Side-chain swaps in a nanobody against a DksA/TraR zinc finger protein

An arginine set among acidic neighbours on a helix is the landmark of this site. It belongs to the target, a zinc finger DksA/TraR C4-type domain-containing protein from the Parcubacteria group. The binder is a 118-residue nanobody. All structures and binding outcomes here are computed predictions, not measurements.

Target sequence: MSHLSEKELQNLKEQLEKEAGEIESRAEVNKRSPEFGSDTETDFSEEADEAEEQSNQLGVQQALKERLADIELALDKMTRGEYGKCEKCGMDIEIEVLQINPESRLCKACKAV

Starting nanobody: EVQLVESGGGLVQPGGSLTLSCAASGFTVSLDGMAWYRQAPGKKRELVAGIGQFGVTVYMDSVKGRFTISRDNAKNSVYLQMNSLRAEDTAVYYCAALSWEHDIPDYWGQGTLVTVSS

Predicted complex (target, then binder):
């Protein structure tokens, strides 16, 4: 009972896989680049800068982990034939929502506005 | 506080062009899906164009080839280039931030009016 064609599902699957790979790459860069902002000169050495960067890195890493978990859930739903259903109301998630954020779990009506 | 501020609307003749801008504050546009919606009087709000975090774009059929969505991460802004405008493009255009997080609501701007009239 999917409102998505096989072609649409395949495209969305490929998009999810691409996004997962890019998120994993971004997470690795964030871990490795606390000194990021240097090229051949590492002139920023202020401890205030370091504290700010640590705070930013923790927030970004948490968001990336959560998004990756939603992507993995979406891919798992595809294997079970459950992809594209709103978890709150059970109705179809609009294809334009899925095209923009393929890991979406709720339809437009169920997200608070 | 998240804010989306649209600009660039106005009166234009059929066949003309407009560029809509959406300036975001309180969040980073590169981390979310962004979209332009429109609503004509008496009609439901409809997606015009969207751009995902990783650059995938989507357009409604009637605007493909005429409208282009783009994002400028340095300015934390999203644009809609509208070319070859038609009377049926007349509507209030809204910028929207479509959070990937299921518990976070979508955010909407106040809208900017586009009128296409001879």
């Amino acid at each position: 009972m999917s409102h998505l064609s096989e072609k649409e599902l395949q495209n969305l699957k490929e998009q999810l896989e691409k996004e997962a790979g890019e998120i994993e790459s971004r997470a690795e860069v964030n871990k490795r680049s606390p000194e990021f902002g240097s090229d051949t000169e590492t002139d920023f050495s202020e401890e205030a800068d370091e504290a700010e960067e640590q705070s930013n890195q923790l927030g970004v890493q948490q968001a990336l982990k959560e998004r990756l978990a939603d992507i993995e859930l979406a891919l798992d739903k595809m294997t079970r034939g459950e992809y594209g259903k709103c978890e709150k109301c059970g109705m179809d998630i609009e294809i334009e929502v899925l095209q923009i954020n393929p890991e979406s779990r709720l339809c437009k009506a169920c997200k608070a506005v | 506080e998240v804010q989306l501020v649209e600009s660039g609307g106005g009166l234009v003749q059929p066949g003309g062009s407009l560029t809509l801008s959406c300036a975001a504050s309180g969040f980073t546009v590169s981390l979310d899906g962004m979209a332009w919606y429109r609503q004509a009087p008496g009609k439901k709000r409809e997606l015009v164009a969207g751009i995902g975090q990783f650059g995938v774009t989507v357009y409604m059929d009637s605007v493909k080839g005429r409208f282009t969505i783009s994002r400028d991460n340095a300015k934390n802004s999203v644009y809609l280039q509208m070319n070859s405008l038609r009377a049926e493009d007349t509507a209030v255009y809204y910028c929207a931030a479509l959070s990937w997080e299921h518990d976070i609501p979508d955010y909407w701007g106040q809208g900017t009016l586009v009128t296409v009239s001879s």

Numbering runs sequentially along each chain, not by an antibody scheme. Every swap is made in the nanobody, and each round is compared with the parent, the best design so far.

True or false: Q53->L would favor binding to the target. False; predicted binding is about the same, and the parent stays. In CDR2, Q53 hydrogen-bonds to target R67 and rests against it. Leucine loses the bond but touches both R67 and I23 of the target, so added nonpolar contact may offset the loss.

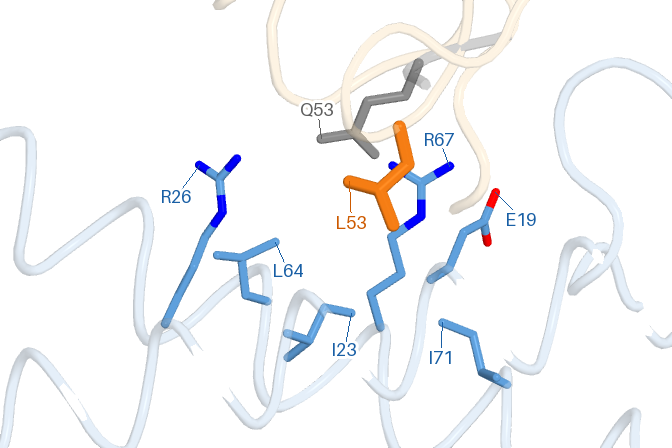
Q53->L near target I23, R26 and R67, with the old side chain gray, the new one orange and target residues blue. In every panel, a dashed line is a polar contact in that particular model; the discussion ignores those that don't recur across predictions.

Is G50->R + V58->T + E101->A bad news for binding? Yes, predicted binding suffers. In the parent, G50 grazes target I100, V58 lies against target Q99 and I100, and E101 sits near the like charge of target E66. The variant has no reliable placement, but crowding by arginine or the polarity of threonine could outweigh any relief of repulsion.

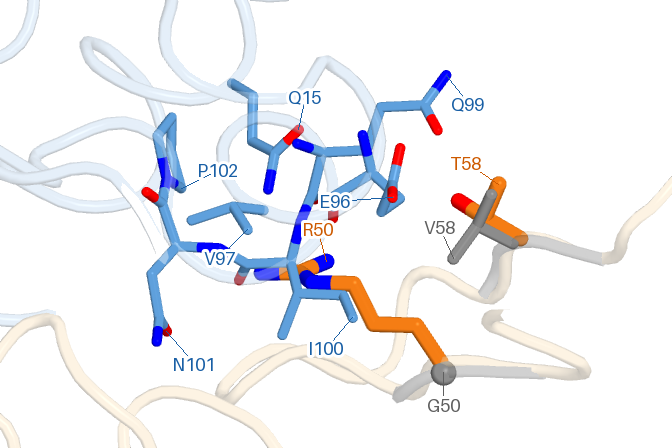
G50->R + V58->T, laid onto the parent's pose near target E96, Q99 and I100.

How does I51->P + V56->A + S99->M stack up against the parent? Far behind it in predicted binding. The parent's I51 brushes target I100, V56 meets target Q15, and the S99 backbone bonds to target K111. Proline may distort the strand entering CDR2, though without a trustworthy pose or separate swaps the cause stays open.

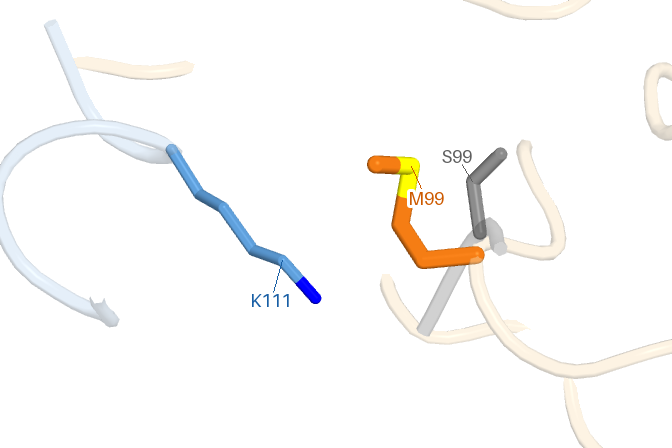
S99->M beside target K111.

True or false: G52->H would favor binding. False; it is predicted to disfavor binding strongly. G52 only just reaches target I100, and the histidine variant finds no dependable pose. Glycine probably allows a close approach that leaves no room for a ring.

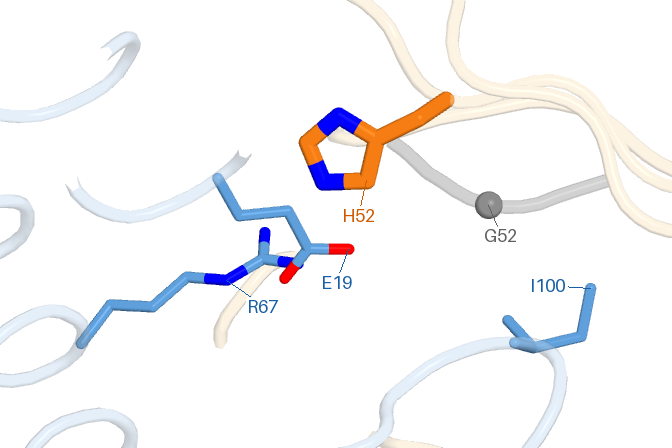
G52->H among target E19, R67 and I100.

Does G33->Q + F54->K + H102->W spell trouble for binding? Yes, modelled binding falls steeply and the pose becomes uncertain. The parent's G33 skims target I100 and N101, F54 covers target E19, E22 and I23, and H102 bonds to target R105 while touching target L106. Lysine might suit the glutamates yet lack the ring's packing surface, and either of the other swaps could add crowding.

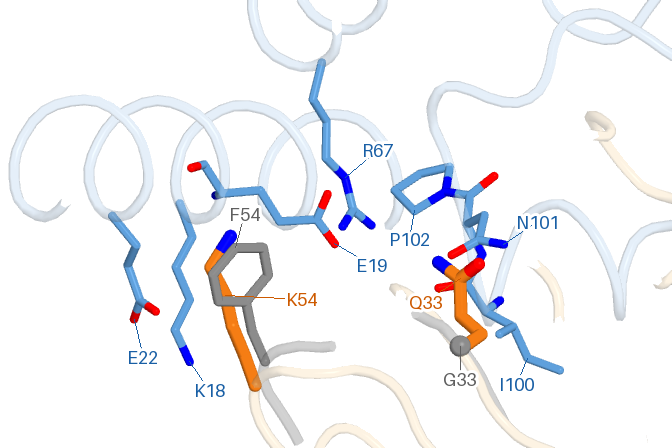
F54->K + G33->Q, laid onto the parent's pose near target E19, E22, I100 and N101.

Where does V58->L stand against the parent? Behind it on predicted binding. Valine fits against target Q99 and I100, while the leucine variant cannot be placed with confidence. Both side chains are hydrophobic, which suggests that valine's short, branched shape matters.

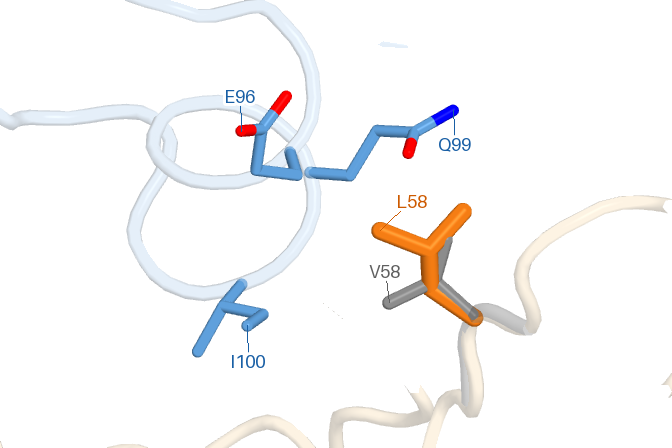
V58->L, laid onto the parent's pose beside target E96, Q99 and I100.

True or false: V56->S + V58->Y + W100->T would favor binding. False; computed binding weakens. The parent's valines meet target Q15, Q99 and I100, and W100 in CDR3 lies across target A63, E66 and R67. The new contacts are unresolved, but threonine could hardly cover as much helix as tryptophan, and the other swaps may add to the cost.

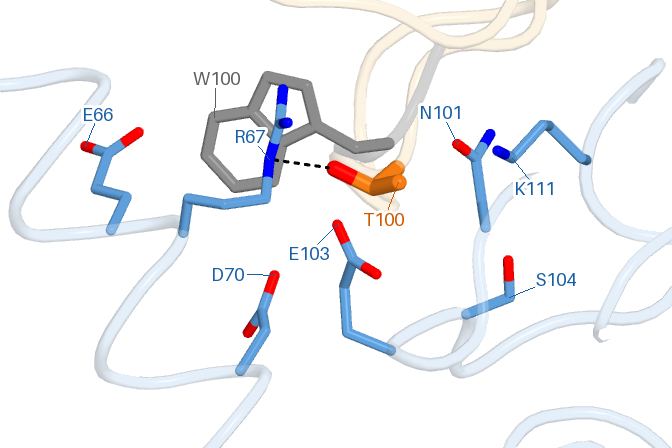
W100->T near target E66, R67 and D70.

Is V56->N bad news for binding? No, very good news: predicted binding rises sharply, and this variant becomes the parent. Valine merely rests on target Q15. Asparagine keeps that contact and hydrogen-bonds to Q15 and to the target backbone at Q99 and I100. Its amide can both donate and accept hydrogen bonds, and seems to tie separate target helices to CDR2. Elsewhere, binder W100 trades target A63 for N101, and binder L31 loses its backbone bond to target R67.

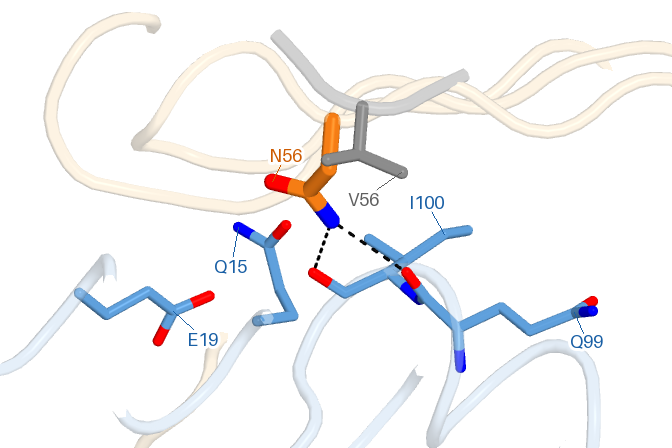
V56->N with target Q15, Q99 and I100.

How does Q53->G + W100->L + D106->A compare with this parent? It falls far behind in predicted binding, with no settled pose. The swaps remove the amide that bonds to target R67, the ring that covers target E66, R67 and N101, and the charge that forms a salt bridge with target K111. Any of these losses could matter.

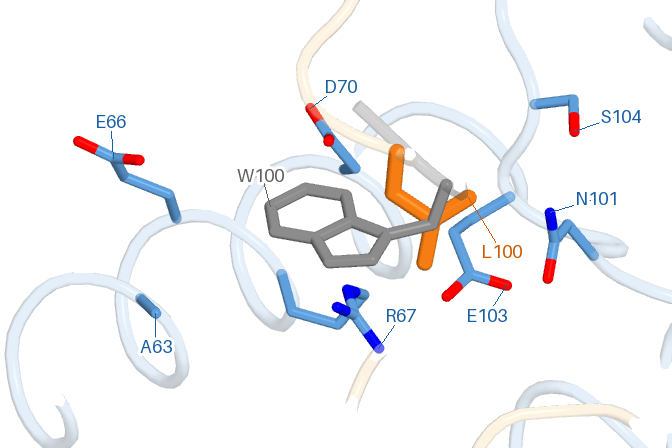
W100->L near target E66, R67 and N101.

True or false: V58->Y alone would favor binding. False; it is expected to disfavor binding. Valine touches target Q99 and I100, whereas tyrosine touches target E96 and Q99. Binder L47 picks up target I100, but binder W100 loses target N101. As with leucine, a larger side chain appears to fit this spot less well.

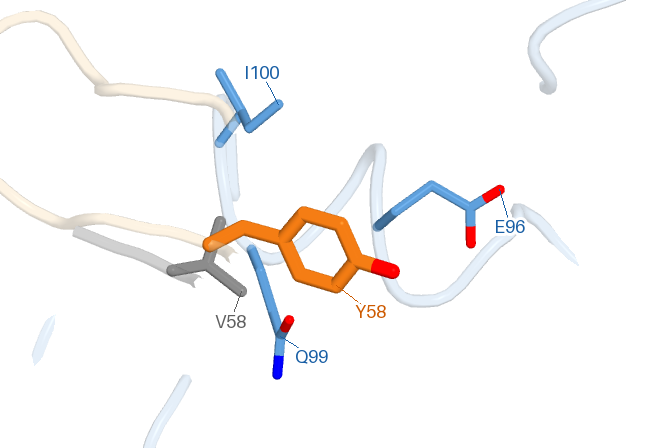
V58->Y beside target E96, Q99 and I100.

Does G52->Y + L98->I + S99->D hurt binding? Yes, severely, in the prediction. The parent's G52 lies just against target I100, while the backbones of L98 and S99 bond to target N101 and K111, respectively. No convincing pose emerges. A ring at binder position 52 may crowd the interface as histidine seemed to, though the CDR3 swaps could contribute.

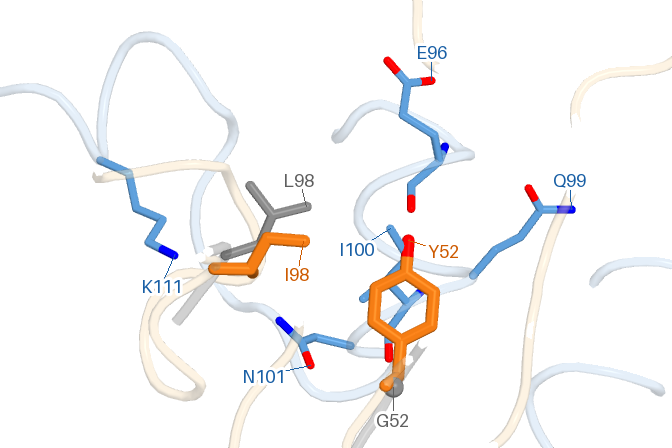
G52->Y + L98->I, laid onto the parent's pose near target I100, N101 and K111.

How does S30->I + N56->S + E101->G stack up against the parent? Far behind it on modelled binding, and its placement is unclear. In the parent, S30 has no lasting target contact and E101 sits near target E66. Serine is probably too short to reproduce the bonds from N56 to target Q15, Q99 and I100, although this round does not isolate that swap.

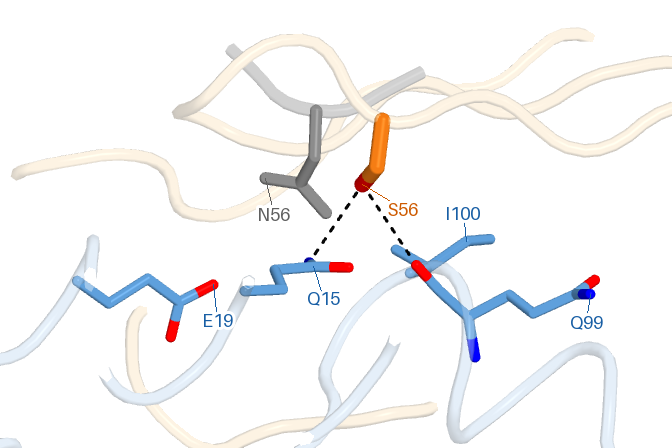
N56->S with target Q15, Q99 and I100.

True or false: H102->P would favor binding. True; predicted binding improves, and proline joins N56 in the parent. Histidine and proline both nestle against target R105 and L106, so the gains appear nearby: binder W100 adds target D70 and E103, and binder I104 makes a backbone bond to target K111. Proline restricts the backbone and may hold CDR3 in a shape that fits the site.

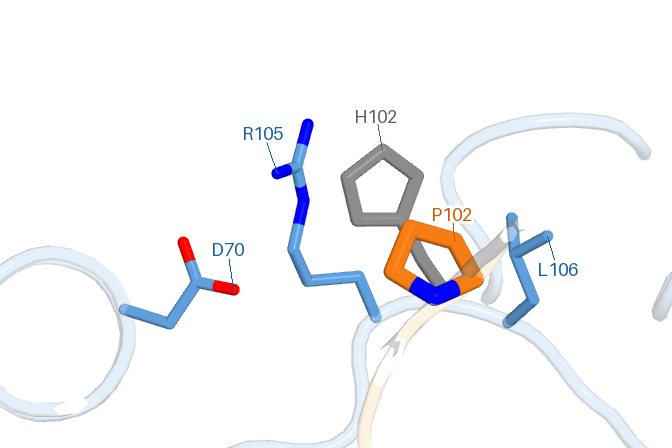
H102->P near target D70, R105 and L106.

Is F54->G bad news for binding? Yes, predicted binding suffers greatly. Glycine keeps a backbone bond to target K18 but gives up the ring's contact with target E19, E22 and I23. Bonds from binder Q53 to target R67 and from binder N56 to target I100 also vanish, while binder G33 gains one to target N101. The ring apparently steadies its CDR2 neighbours as well as covering the helix.

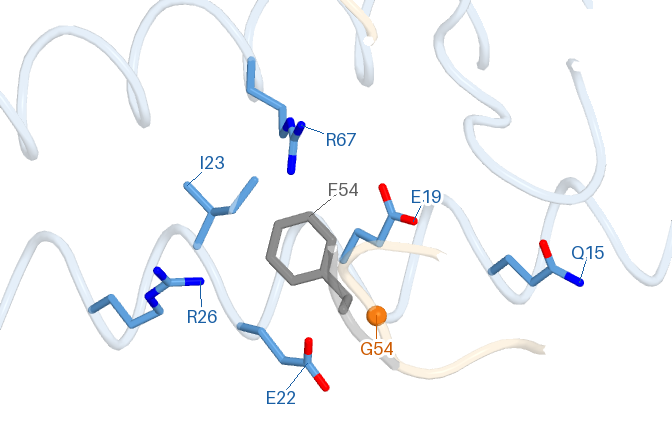
F54->G facing target E19, E22 and I23.

Where does G50->Y + W100->Y + P102->W stand against the parent? Far behind it in computed binding, without a credible pose. The swaps add bulk beside target I100, shrink the ring spanning target E66, R67, D70, N101 and E103, and remove the proline at target R105 and L106. Crowding, reduced coverage and a looser loop are all plausible causes.

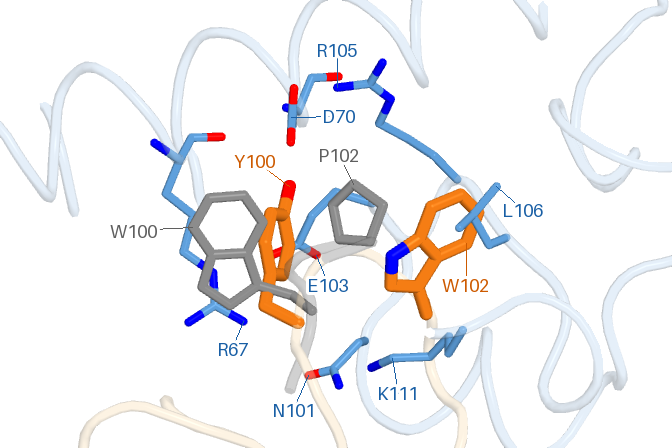
W100->Y + P102->W, laid onto the parent's pose near target R67, D70, R105 and L106.

True or false: L98->F would favor binding. False; predicted binding declines. Phenylalanine gains contact with target I100, but the backbone bond that L98 makes to target N101 is gone. The larger ring may nudge the main chain out of position.

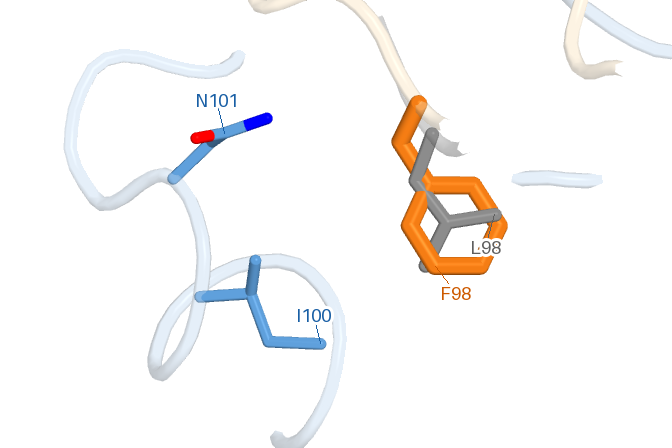
L98->F beside target I100 and N101.

Does G50->M + I51->L + P102->I spell trouble for binding? Yes, expected binding drops a long way. The parent's G50 and I51 lightly touch target I100, and its P102 sits on target R105 and L106. The new geometry is uncertain. Every variant that enlarges G50 fares worse, hinting at tight space, but each also carries other swaps.

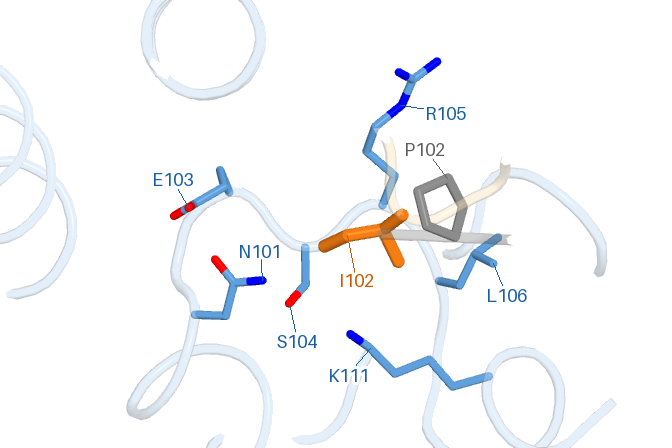
P102->I near target R105 and L106.

How does F54->H compare with the parent? It trails in predicted binding. Histidine stays against target E19 and E22 and hydrogen-bonds to E22, but loses target I23 and the backbone bond to target K18. Binder N56 also loses its bond to target I100. A smaller, polar ring seems to do only part of phenylalanine's job, consistent with a milder loss than glycine's.

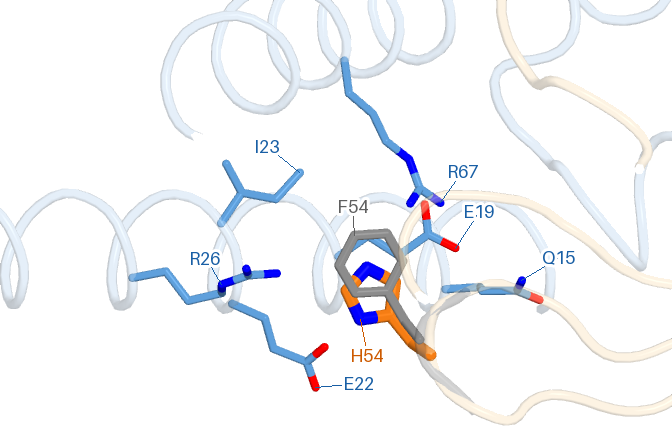
F54->H facing target E19, E22 and I23.

True or false: L31->T + Q53->S + E101->S would favor binding. True; predicted binding improves, and all three swaps are kept. In CDR1, T31 makes a backbone bond to target R67, which L31 only brushes. S53 preserves a hydrogen bond to the same arginine. S101 removes a negative charge near target E66 and adds a backbone bond to target K111. Less repulsion and added hydrogen bonding may both help, but no single swap can take the credit.

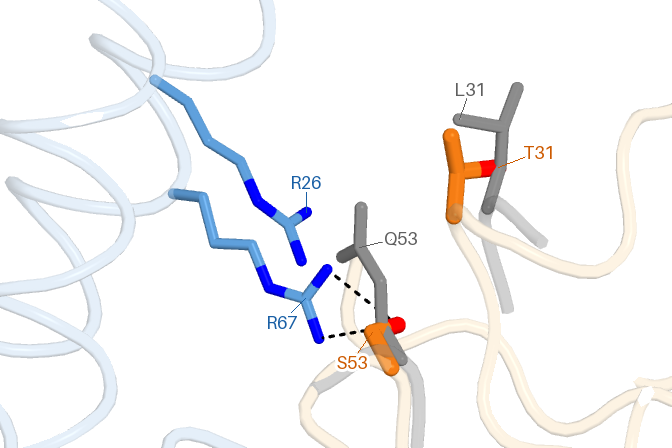
Q53->S + L31->T near target R26 and R67.

The best design overall carries L31->T + Q53->S + V56->N + E101->S + H102->P. It is predicted to bind far better than the start, with a confidently modelled interface.

Final nanobody: EVQLVESGGGLVQPGGSLTLSCAASGFTVSTDGMAWYRQAPGKKRELVAGIGSFGNTVYMDSVKGRFTISRDNAKNSVYLQMNSLRAEDTAVYYCAALSWSPDIPDYWGQGTLVTVSS

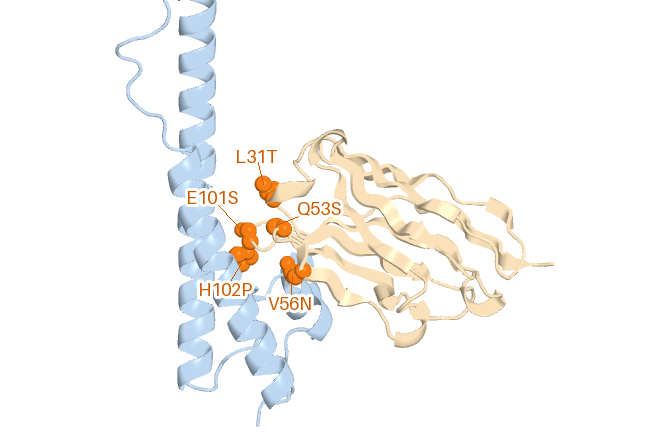
The whole final complex, with the target pale blue, the binder pale orange and side chains that differ from the start as orange spheres.

What does this target want from a binder? In CDR2, the predictions favor a nonpolar ring, F54, against the target helix bearing E19, E22 and I23; an amide, N56, linking target Q15 to the backbone of Q99 and I100; and a compact V58 against those same two residues. Binder position 53 is more tolerant, with serine joining the T31 backbone in bonding to target R67.

In CDR3, they favor the broad W100 across target E66, R67 and D70, a rigid P102 against target R105 and L106, and an acidic D106 paired with target K111, although W100 and D106 are only ever changed alongside other residues. Backbone bonds from binder L98 to target N101, and from binder S99, S101 and I104 to target K111, complete the loop's contacts.

On the binder, the predictions argue against bulk at 52 and probably 50, larger side chains at 58 or 98, a smaller or more polar residue at 54, and possibly a negative charge at 101.